# Fitting a Nanobody to a Greasy, Charged Helical Surface

Some protein surfaces offer a binder two kinds of chemistry at once. Here, oily side chains that reward close packing sit among lysines, aspartates and glutamates that reward only the correct opposite charge. A binder must cover the first without mismatching the second.

The target is a bacterial protein with a DUF4142 domain, a family named for its unknown function. The binder is a nanobody, a single antibody domain that makes contact mainly through three loops, CDR1 to CDR3. Everything below, structures and changes in binding alike, was computed by a structure prediction model; nothing was measured in a laboratory.

Target sequence: MKSSLLAASLLALVVTASAQTKVDISADGRPSRISAPKKGLNTQDKMSVMNAKVANLFEIKTSEIALKRGQNAWTKQFAKDMIKEHSAAHEELRLIAKQKGVMLDKRLPKPQMAILRKLETCPRAQFDAMYRQVQIMGHKETAMKFEKGIKGGNDGDVKGYLIKMLPAVKMHLKAAEMKMTMKM

Starting binder sequence: QVQLQESGGGLVQPGGSLRLSCAASGRPFDIYAFSWFRQAPGKEREFVATAMLDGGETFYADSVQGRFTVSRDNAKNTVYLQMNSLKPEDTAVYYCAIVRRESRLSGRWYWGQGTQVTVSS

Predicted starting complex, target first:
């Protein structure tokens, strides 16, 4: 209980805060001035950052499997789109997390890891249908969590990220539900 | 590009009201959200309110809930912030911001220059 977890958390917070004092990049790419110390995130805002991390990394990893194992054209194109868009979204999230002193690792929760194993091992004939259902359920959950974070959070940069990403998440969901090619 | 023009700021006594306007021009197509943020001297920029295009949902910061109302006029590409029961702690530069779709999955924030709101007794 008095273990390395506590020491690691303290070290990460201090290093992240120190690295941010001179040059900040806001979530929208606009440089921030350092006229006031940034406040730490409240519980909902921390949860929102972690939920966004899980959403982005899970989308990327499931879609990487789909590039290898996907059978039909819709699956392959959707996977390409998910990797591209969620990689960009995750890089933006990393910048916010750095500004706010939140450490992001690449680990996923056990439920997500179990789904990745199922996608990797299911018969190829079942892959496309399973991938599509994973996309539907995952995007529904993400939309719900982002709405909660917009409503309940206080941090402007975190809320700005969620507000920006929520419409894209809903568009992904509709595309998966209807098996549509997403177009500009 | 999209340009945002804010108006309606000014000096008001506590308990008073102001209505901010923000008109989007240039290429204001594919707007996902209209939002207001504010920044007081020596403080971080904070979220105030947003109106989501999809579904019509509105969201407010706790500090303004029940006092401020965001609305929009789609025909004019204009968003409004009605601010009632103003308090000295509402004093800030208020920024209009929009999210415009840049690709199938991503958006980009566009920001106005800000309008000053001062609430003083």
């Amino acid at each position: 209980m008095k273990s390395s977890l506590l020491a690691a958390s303290l070290l990460a917070l201090v290093v992240t805060a120190s690295a941010q004092t001179k040059v900040d990049i806001s979530a929208d790419g606009r440089p921030s001035r350092i006229s006031a110390p940034k406040k730490g995130l409240n519980t909902q805002d921390k949860m929102s950052v972690m939920n966004a991390k899980v959403a982005n990394l899970f989308e990327i990893k499931t879609s990487e499997i789909a590039l290898k194992r996907g059978q039909n054209a819709w699956t392959k194109q959707f996977a390409k789109d998910m990797i591209k868009e969620h990689s960009a979204a995750h890089e933006e999230l990393r910048l916010i997390a750095k500004q706010k002193g939140v450490m992001l690792d690449k680990r996923l929760p056990k439920p997500q890891m179990a789904i990745l194993r199922k996608l990797e091992t299911c018969p190829r004939a079942q892959f496309d249908a399973m991938y599509r259902q994973v996309q539907i359920m995952g995007h529904k959950e993400t939309a719900m969590k982002f709405e909660k974070g917009i409503k309940g959070g206080n941090d402007g940069d975190v809320k700005g990220y969620l507000i920006k990403m929520l419409p894209a998440v809903k568009m992904h969901l509709k595309a998966a539900e209807m098996k549509m090619t997403m177009k500009m | 590009q999209v340009q945002l023009q804010e108006s309606g700021g000014g000096l008001v006594q506590p308990g008073g009201s102001l209505r901010l306007s923000c008109a989007a021009s240039g290429r204001p197509f594919d707007i996902y959200a209209f939002s207001w943020f504010r920044q007081a001297p020596g403080k971080e920029r904070e979220f105030v309110a947003t109106a989501m295009l999809d579904g019509g949902e509105t969201f407010y910061a706790d500090s303004v809930q029940g006092r401020f109302t965001v609305s929009r006029d789609n025909a004019k590409n204009t968003v409004y912030l009605q601010m009632n029961s103003l308090k000295p702690e509402d004093t800030a530069v208020y920024y209009c911001a929009i999210v415009r779709r840049e690709s199938r999955l991503s958006g980009r924030w566009y920001w106005g220059q800000g309008t000053q709101v001062t609430v003083s007794s």

Residues are numbered sequentially along each chain. In the starting model, binder Met52 and Thr50 (CDR2) and Phe47 (framework) cover target Ile163, with Met52 also reaching Leu166 and Pro167. In CDR3, binder Trp109 lies against target Asp28, Gly160, Ile163 and Lys164, while binder Arg104 pairs with target Asp81. Each step below changes the current lead, the best design so far.

## Step 1: Leucine in place of Tyr32

If leucine takes the place of Tyr32 in CDR1, binding to the target is likely to be better, and by a large margin. The mutation is carried forward. Tyr32 rests on target Pro167, and Leu32 rests on the same proline. A plausible reason is that leucine is purely oily, with no hydroxyl group to accommodate beside this nonpolar residue. The contacts alone do not account for so large a gain, since binder Gly107 also loses a backbone hydrogen bond to target Lys164.

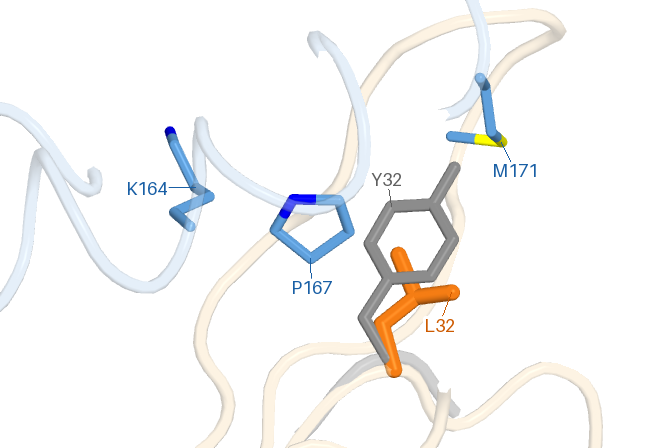
Leucine in place of Tyr32, with the old side chain in gray, the new one in orange and target residues Lys164, Pro167 and Met171 in blue. The close-ups each come from a single predicted structure, whose polar contacts are dashed; the text goes by what most predictions agree on, which may be fewer bonds.

## Step 2: Tyrosine in place of Leu105 and of Arg108

Predicted binding after tyrosine replaces both Leu105 and Arg108 in CDR3 is about the same, so the current lead stays. Leu105 sits against target Asp81, Glu85, His172 and Met182; Tyr105 keeps these and adds Met82 and Met171. At position 108, both the old and the new side chain only graze target Lys164. The larger ring finds more neighbors, but the added contact brings no clear predicted benefit in this pairing.

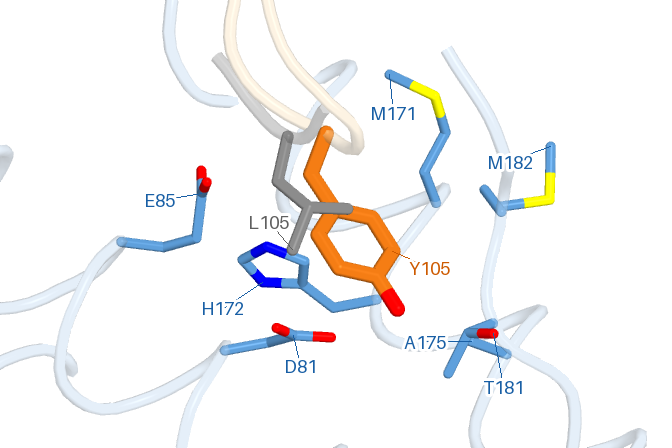
Tyrosine in place of Leu105, near target residues Asp81, Glu85, Met171, His172, Ala175, Thr181 and Met182.

## Step 3: Serine in place of Asp54 and phenylalanine in place of Arg104

Introduced together into this binder, serine in place of Asp54 (CDR2) and phenylalanine in place of Arg104 (CDR3) are a predicted setback for binding, and the lead is unchanged. Asp54 touches target Lys170 lightly, and Ser54 loses that touch. Arg104 lies against target Met182 and Met184, close to the like-charged Lys84; Phe104 packs on Met171 and Met182 instead. Both mutations discard a charge on a highly charged surface, which may be the cost, though the pair cannot be separated.

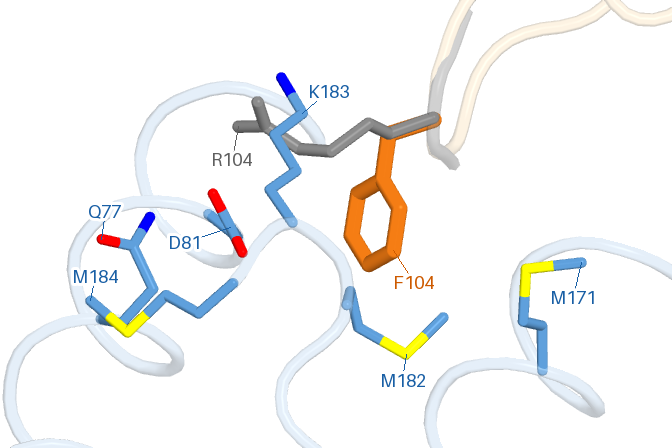
Phenylalanine in place of Arg104, near target residues Gln77, Asp81, Met171, Met182, Lys183 and Met184.

## Step 4: Isoleucine in place of Phe59

Once isoleucine replaces Phe59 in CDR2, the binder is expected to grip the target more loosely than the current lead does, so Phe59 is kept. Both side chains pack on the same two target residues, Ile150 and Lys151. The list of neighbors therefore explains little. The likeliest difference is size: isoleucine lacks the broad aromatic ring and probably covers less of the surface.

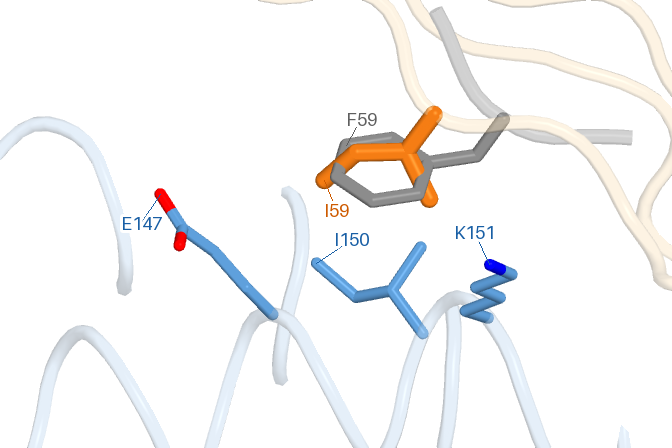
Isoleucine in place of Phe59, near target residues Glu147, Ile150 and Lys151.

## Step 5: Histidine in place of Glu57 and valine in place of Trp109

With histidine in place of Glu57 (CDR2) and valine in place of Trp109 (CDR3), predicted binding weakens greatly, and neither mutation is kept. Glu57 forms a salt bridge with target Lys170 while sitting near the like-charged Glu147; His57 only brushes both. Trp109 packs on target Asp28, Gly160, Ile163 and Lys164, and its side chain hydrogen-bonds to the backbone of Gly160. Val109 retains only Lys164. The shrinkage at 109 looks the more damaging, but that is an inference from a double mutant.

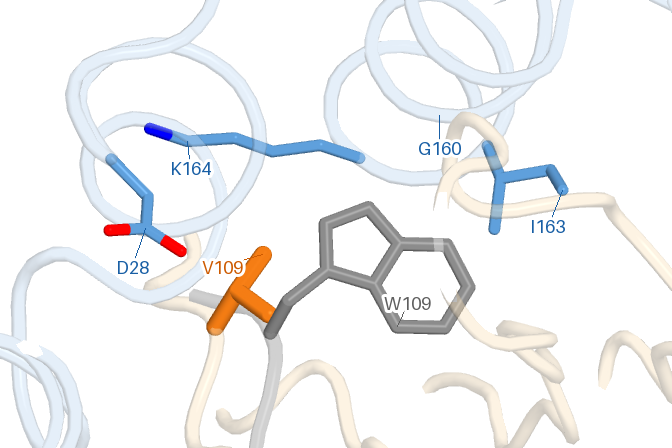
Valine in place of Trp109, near target residues Asp28, Gly160, Ile163 and Lys164.

## Step 6: Lysine in place of Glu57 and tyrosine in place of Leu105

If lysine replaces Glu57 and tyrosine replaces Leu105, binding to the target is likely to be better, and the pair enters the current lead. Lys57 now forms a salt bridge with target Glu147, where Glu57 had faced it with like charge, although the lysine also sits near target Lys170. Tyr105 packs on target Asp81, Met82, Glu85, Met171, His172 and Ala175. The binder also shifts on the target. Tyr105 showed no clear gain in its earlier pairing, so the charge reversal may matter here, but neither mutation has been tested alone.

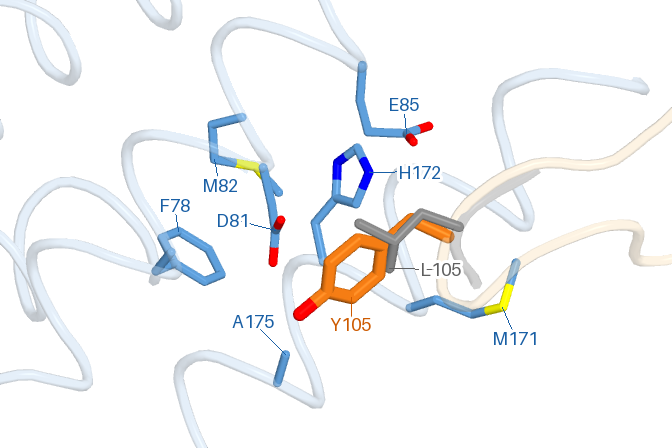
Tyrosine in place of Leu105, near target residues Phe78, Asp81, Met82, Glu85, Met171, His172 and Ala175.

## Step 7: Glycine in place of Val99 and isoleucine in place of Arg104

Predicted binding after glycine replaces Val99 and isoleucine replaces Arg104, both in CDR3, is far weaker, and the lead stands. Val99 packs on target Lys164, and in this pose Arg104 only grazes Met171. With the mutations in place, the model cannot settle on a reliable arrangement, so there are no new contacts to interpret. Glycine removes a side chain and loosens the loop, which may contribute, but the two changes remain entangled.

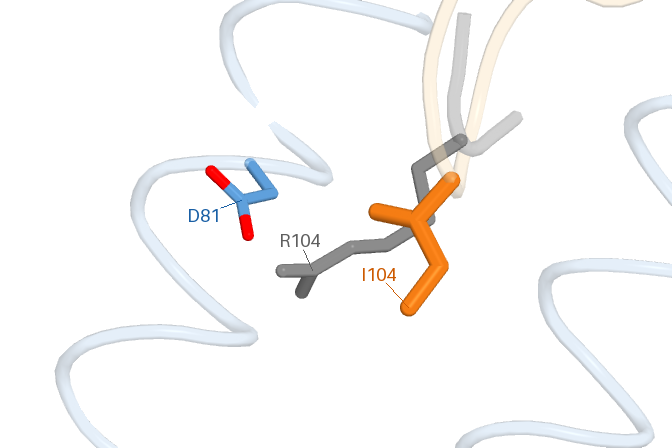
Isoleucine in place of Arg104, near target residue Asp81.

## Step 8: Leucine in place of Ser35

Introduced into this binder, leucine in place of Ser35 in CDR1 is a severe predicted setback for binding, and serine stays. Ser35 makes only slight contact with target Ile163. Leu35 leaves the model without a trustworthy placement of the binder, so its contacts cannot be read. Leucine is much bulkier than serine, and a likely explanation is that this position has no room for it.

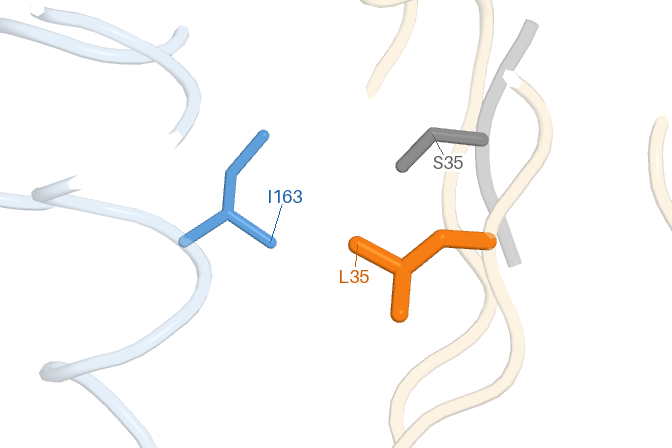
Leucine in place of Ser35, near target residue Ile163.

## Step 9: Phenylalanine in place of Met52 and glycine in place of Ser106

Once phenylalanine replaces Met52 (CDR2) and glycine replaces Ser106 (CDR3), the binder is predicted to grip the target more tightly than the current lead does, and both mutations are carried forward. Met52 packs on target Ile163 and Pro167; Phe52 reaches Ile150, Ile163, Leu166 and Pro167. Residue 106 lightly touches target Glu85 before and after. Elsewhere, the side chains of binder Arg101 and Arg104 gain hydrogen bonds to the backbone of target Lys183 and Met182, while binder Asp54 loses a salt bridge with Lys170. The wider oily contact of Phe52 is a reasonable explanation, though this step does not isolate it.

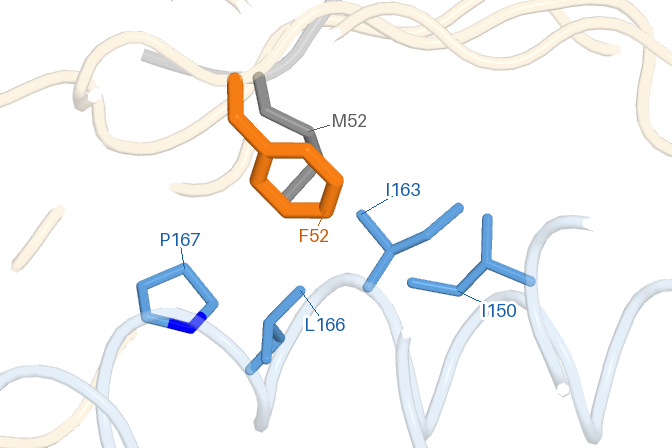
Phenylalanine in place of Met52, near target residues Ile150, Ile163, Leu166 and Pro167.

## Step 10: Histidine in place of Tyr105

With histidine in place of Tyr105, predicted binding weakens, and tyrosine stays. In the current lead, Tyr105 packs on target Asp81, Glu85, Met171, His172 and Met182. His105 hydrogen-bonds to Glu85 and packs on it, but loses the other four. The single polar contact probably does not repay the loss of so much packing.

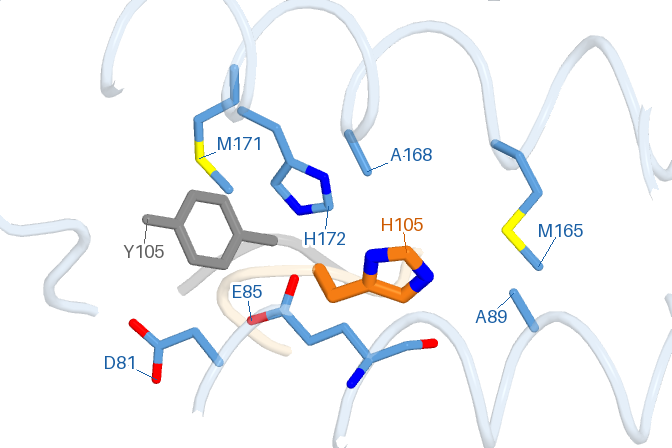
Histidine in place of Tyr105, near target residues Asp81, Glu85, Ala89, Met165, Ala168, Met171 and His172.

## Step 11: Tryptophan in place of Leu32 and lysine in place of Gly107

If tryptophan replaces Leu32 and lysine replaces Gly107, binding to the target is likely to be poorer, so the lead is unchanged. Trp32 keeps target Pro167 and adds Ala168. Lys107 gains a salt bridge with target Glu85 and packing on Lys164, Met165 and Ala168, where Gly107 barely reached Lys164. Yet the whole binder shifts, and Arg104 loses its packing on target Thr181 and Met182. The larger side chains may force that shift; the local gains do not explain the poorer prediction.

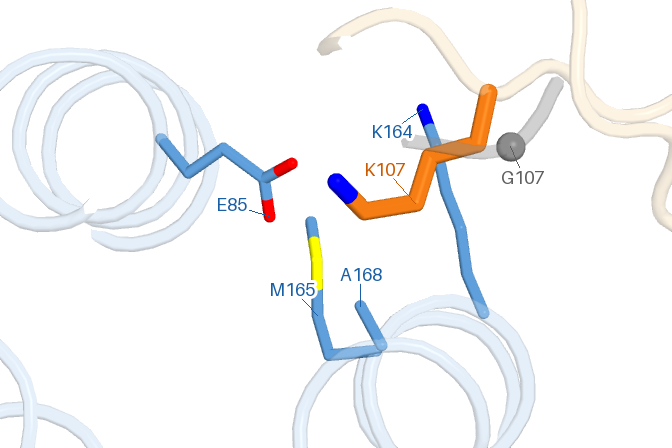
Lysine in place of Gly107, with the earlier binder laid onto the new pose, near target residues Glu85, Lys164, Met165 and Ala168.

## Step 12: Isoleucine in place of Ser103 and of Tyr105

Predicted binding after isoleucine replaces both Ser103 and Tyr105 in CDR3 is far weaker, and neither mutation is kept. Ser103 has a faint contact with target Met184, which Ile103 loses. Tyr105 gives up all five of its target neighbors, and Ile105 packs on Ala88 instead. The binder moves, and the hydrogen bonds from Arg101 and Arg104 to the target backbone disappear. Isoleucine is oily but lacks tyrosine's ring and hydroxyl, which may leave it poorly suited to this mixed patch; the share due to Ile103 is unknown.

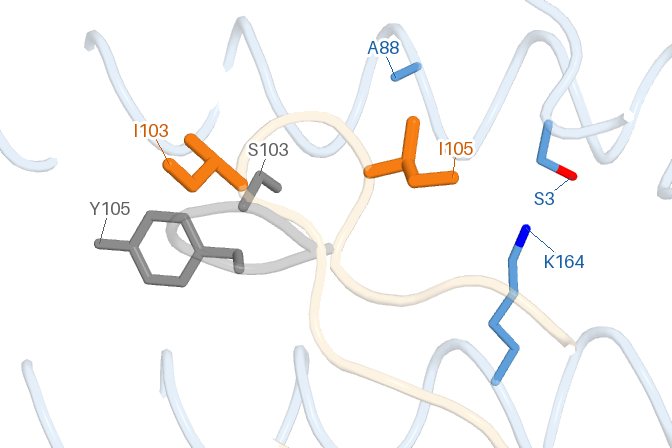
Isoleucine in place of Ser103 and Tyr105, with the earlier binder laid onto the new pose, near target residues Ser3, Ala88 and Lys164.

## Step 13: Lysine in place of Arg104

Introduced into this binder, lysine in place of Arg104 is a neutral change for predicted binding, and the current lead remains. Arg104 forms a salt bridge with target Asp81, packs on Thr181 and Met182, and hydrogen-bonds through its side chain to the backbone of Met182. Lys104 keeps the salt bridge and the packing on Met182 but loses the rest. The shared positive charge probably accounts for the tolerance.

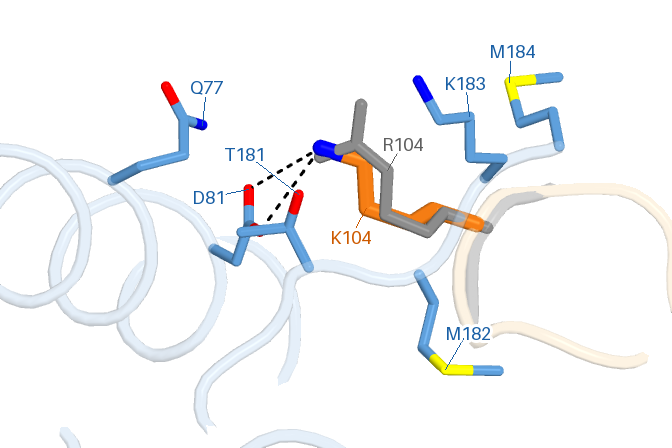
Lysine in place of Arg104, near target residues Gln77, Asp81, Thr181, Met182, Lys183 and Met184.

## Step 14: Valine in place of Gly107 and lysine in place of Arg108

Once valine replaces Gly107 and lysine replaces Arg108, the binder is expected to grip the target about as tightly as the current lead does, so the lead is retained. Val107 packs on target Lys164 and Ala168, where Gly107 had only a slight contact with Lys164. Arg108 has no lasting contact, and Lys108 merely grazes Lys164. Meanwhile, binder Arg104 loses its hydrogen bond to the backbone of target Met182, and binder Trp111 loses one to Asp28. These gains and losses may roughly cancel.

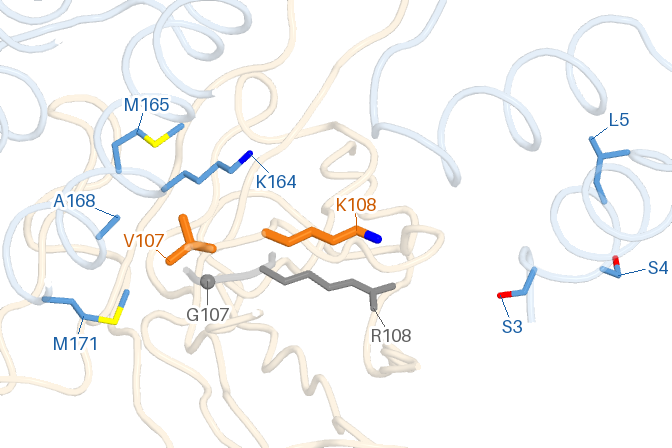
Valine in place of Gly107 and lysine in place of Arg108, near target residues Ser3, Ser4, Leu5, Lys164, Met165, Ala168 and Met171.

## Step 15: Leucine in place of Ser35, on the newer lead

With leucine in place of Ser35, now tested alongside Phe52 and Gly106, predicted binding weakens greatly, and serine is kept. Ser35 again only skims target Ile163, and Leu35 again leaves no dependable pose to examine. The repeat agrees with the earlier inference that a bulky side chain does not fit here, and the changes made since then have not relieved the problem.

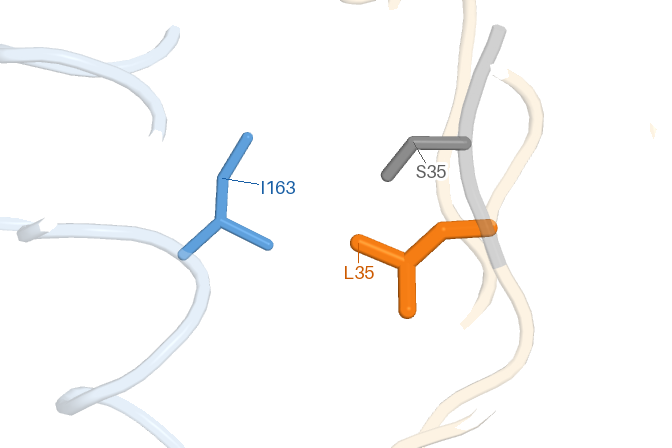
Leucine in place of Ser35 in the newer lead, near target residue Ile163.

## Step 16: Asparagine in place of Lys57 and glutamate in place of Gly107

If asparagine replaces Lys57 and glutamate replaces Gly107, binding to the target is likely to be poorer, and the lead stands. Lys57 packs on target Glu147 and forms a salt bridge with it; Asn57, which is uncharged, only touches Glu147 and Lys170 in passing. Glu107 packs on target Lys164 but brings its negative charge close to Glu85. Both changes worsen the charge match, a likely cause that cannot be divided between them.

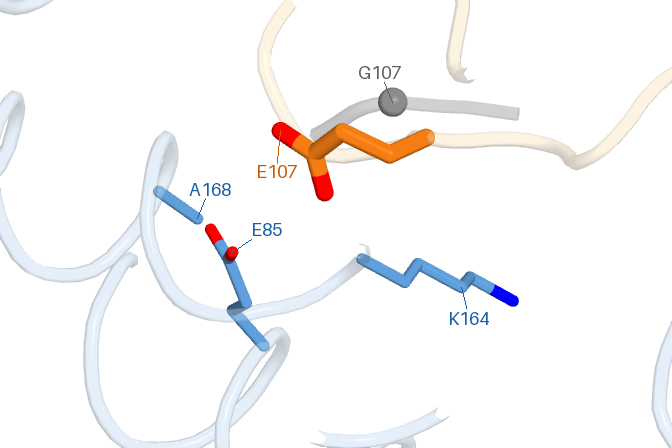
Glutamate in place of Gly107, near target residues Glu85, Lys164 and Ala168.

## Step 17: Methionine in place of Phe52

Predicted binding after methionine replaces Phe52 is weaker, so phenylalanine stays. Phe52 packs on target Ile150, Ile163, Leu166 and Pro167, while Met52 keeps only Pro167. Binder Asp54 regains its salt bridge with target Lys170, evidently without making up the difference. Because Gly106 is untouched, this step isolates position 52 and supports the view that the aromatic ring's broad oily contact helps.

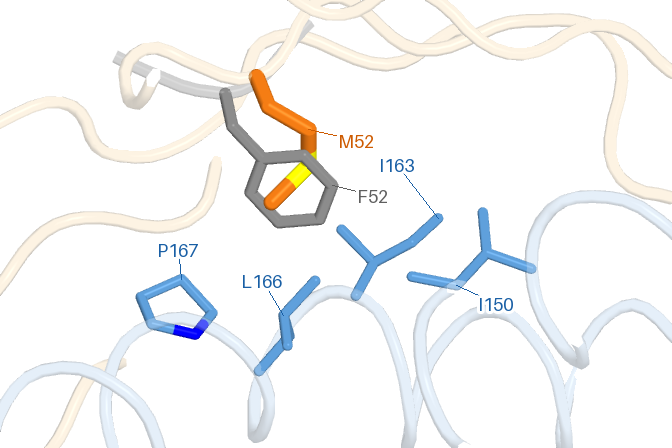
Methionine in place of Phe52, near target residues Ile150, Ile163, Leu166 and Pro167.

## Step 18: Asparagine in place of Tyr105

Introduced into this binder, asparagine in place of Tyr105 is a predicted setback for binding, and the lead is unchanged. Asn105 hydrogen-bonds to target Glu85 and packs on Glu85 and Met182, but loses tyrosine's contacts with Asp81, Met171 and His172. As with histidine, a smaller polar side chain probably covers too little of this patch.

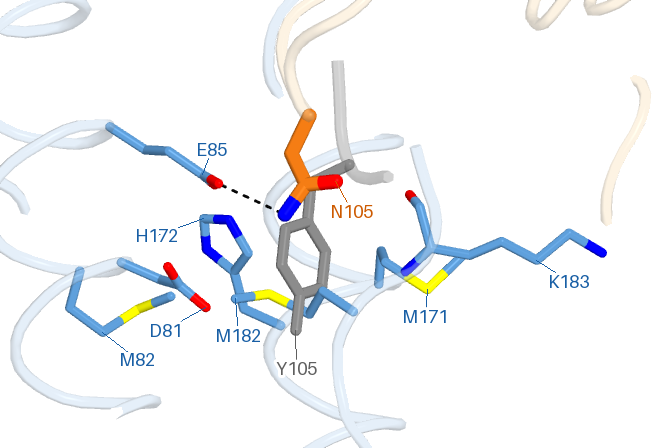
Asparagine in place of Tyr105, near target residues Asp81, Met82, Glu85, Met171, His172, Met182 and Lys183.

## The Final Design

The best design overall is the lead set at Step 9, predicted to bind far better than the starting binder. It carries Leu32, Phe52, Lys57, Tyr105 and Gly106.

Final binder sequence: QVQLQESGGGLVQPGGSLRLSCAASGRPFDILAFSWFRQAPGKEREFVATAFLDGGKTFYADSVQGRFTVSRDNAKNTVYLQMNSLKPEDTAVYYCAIVRRESRYGGRWYWGQGTQVTVSS

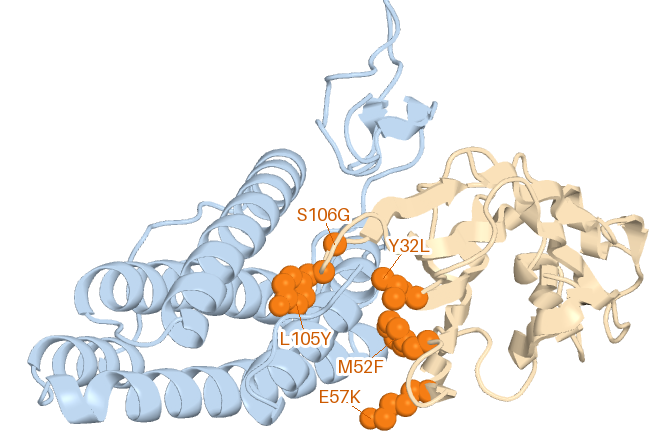
The whole final complex, with the target in pale blue, the binder in pale orange and the side chains that differ from the start as orange spheres.

## What This Target Wants from a Binder

The predictions favor broad, oily side chains over the target's nonpolar patch. At position 52, phenylalanine is preferred to methionine in a direct test, covering target Ile150, Ile163, Leu166 and Pro167. At 59, phenylalanine is preferred to isoleucine. At 32, leucine is clearly preferred to tyrosine beside Pro167; tryptophan fared worse, but only alongside a second mutation. Trp109 also appears worth keeping, though its one replacement was paired.

Charge should answer charge. A positive residue at 104 suits target Asp81, and arginine and lysine are predicted to serve about equally. Lysine at 57 can pair with target Glu147, although its benefit was never isolated.

Position 105 needs a side chain that is both large and partly polar. Tyrosine is favored over histidine and asparagine in single tests; its advantage over the original leucine is less certain, since one pairing was neutral and the other better.

Finally, some places call for restraint. Serine at 35 should stay small, as leucine failed in the predictions twice. At 107, glycine is a safe choice and valine seems tolerated, while the pairs containing lysine or glutamate there did worse. The recurring mistakes to avoid are trading a broad contact for a single polar one, and adding bulk where the binder has no space for it.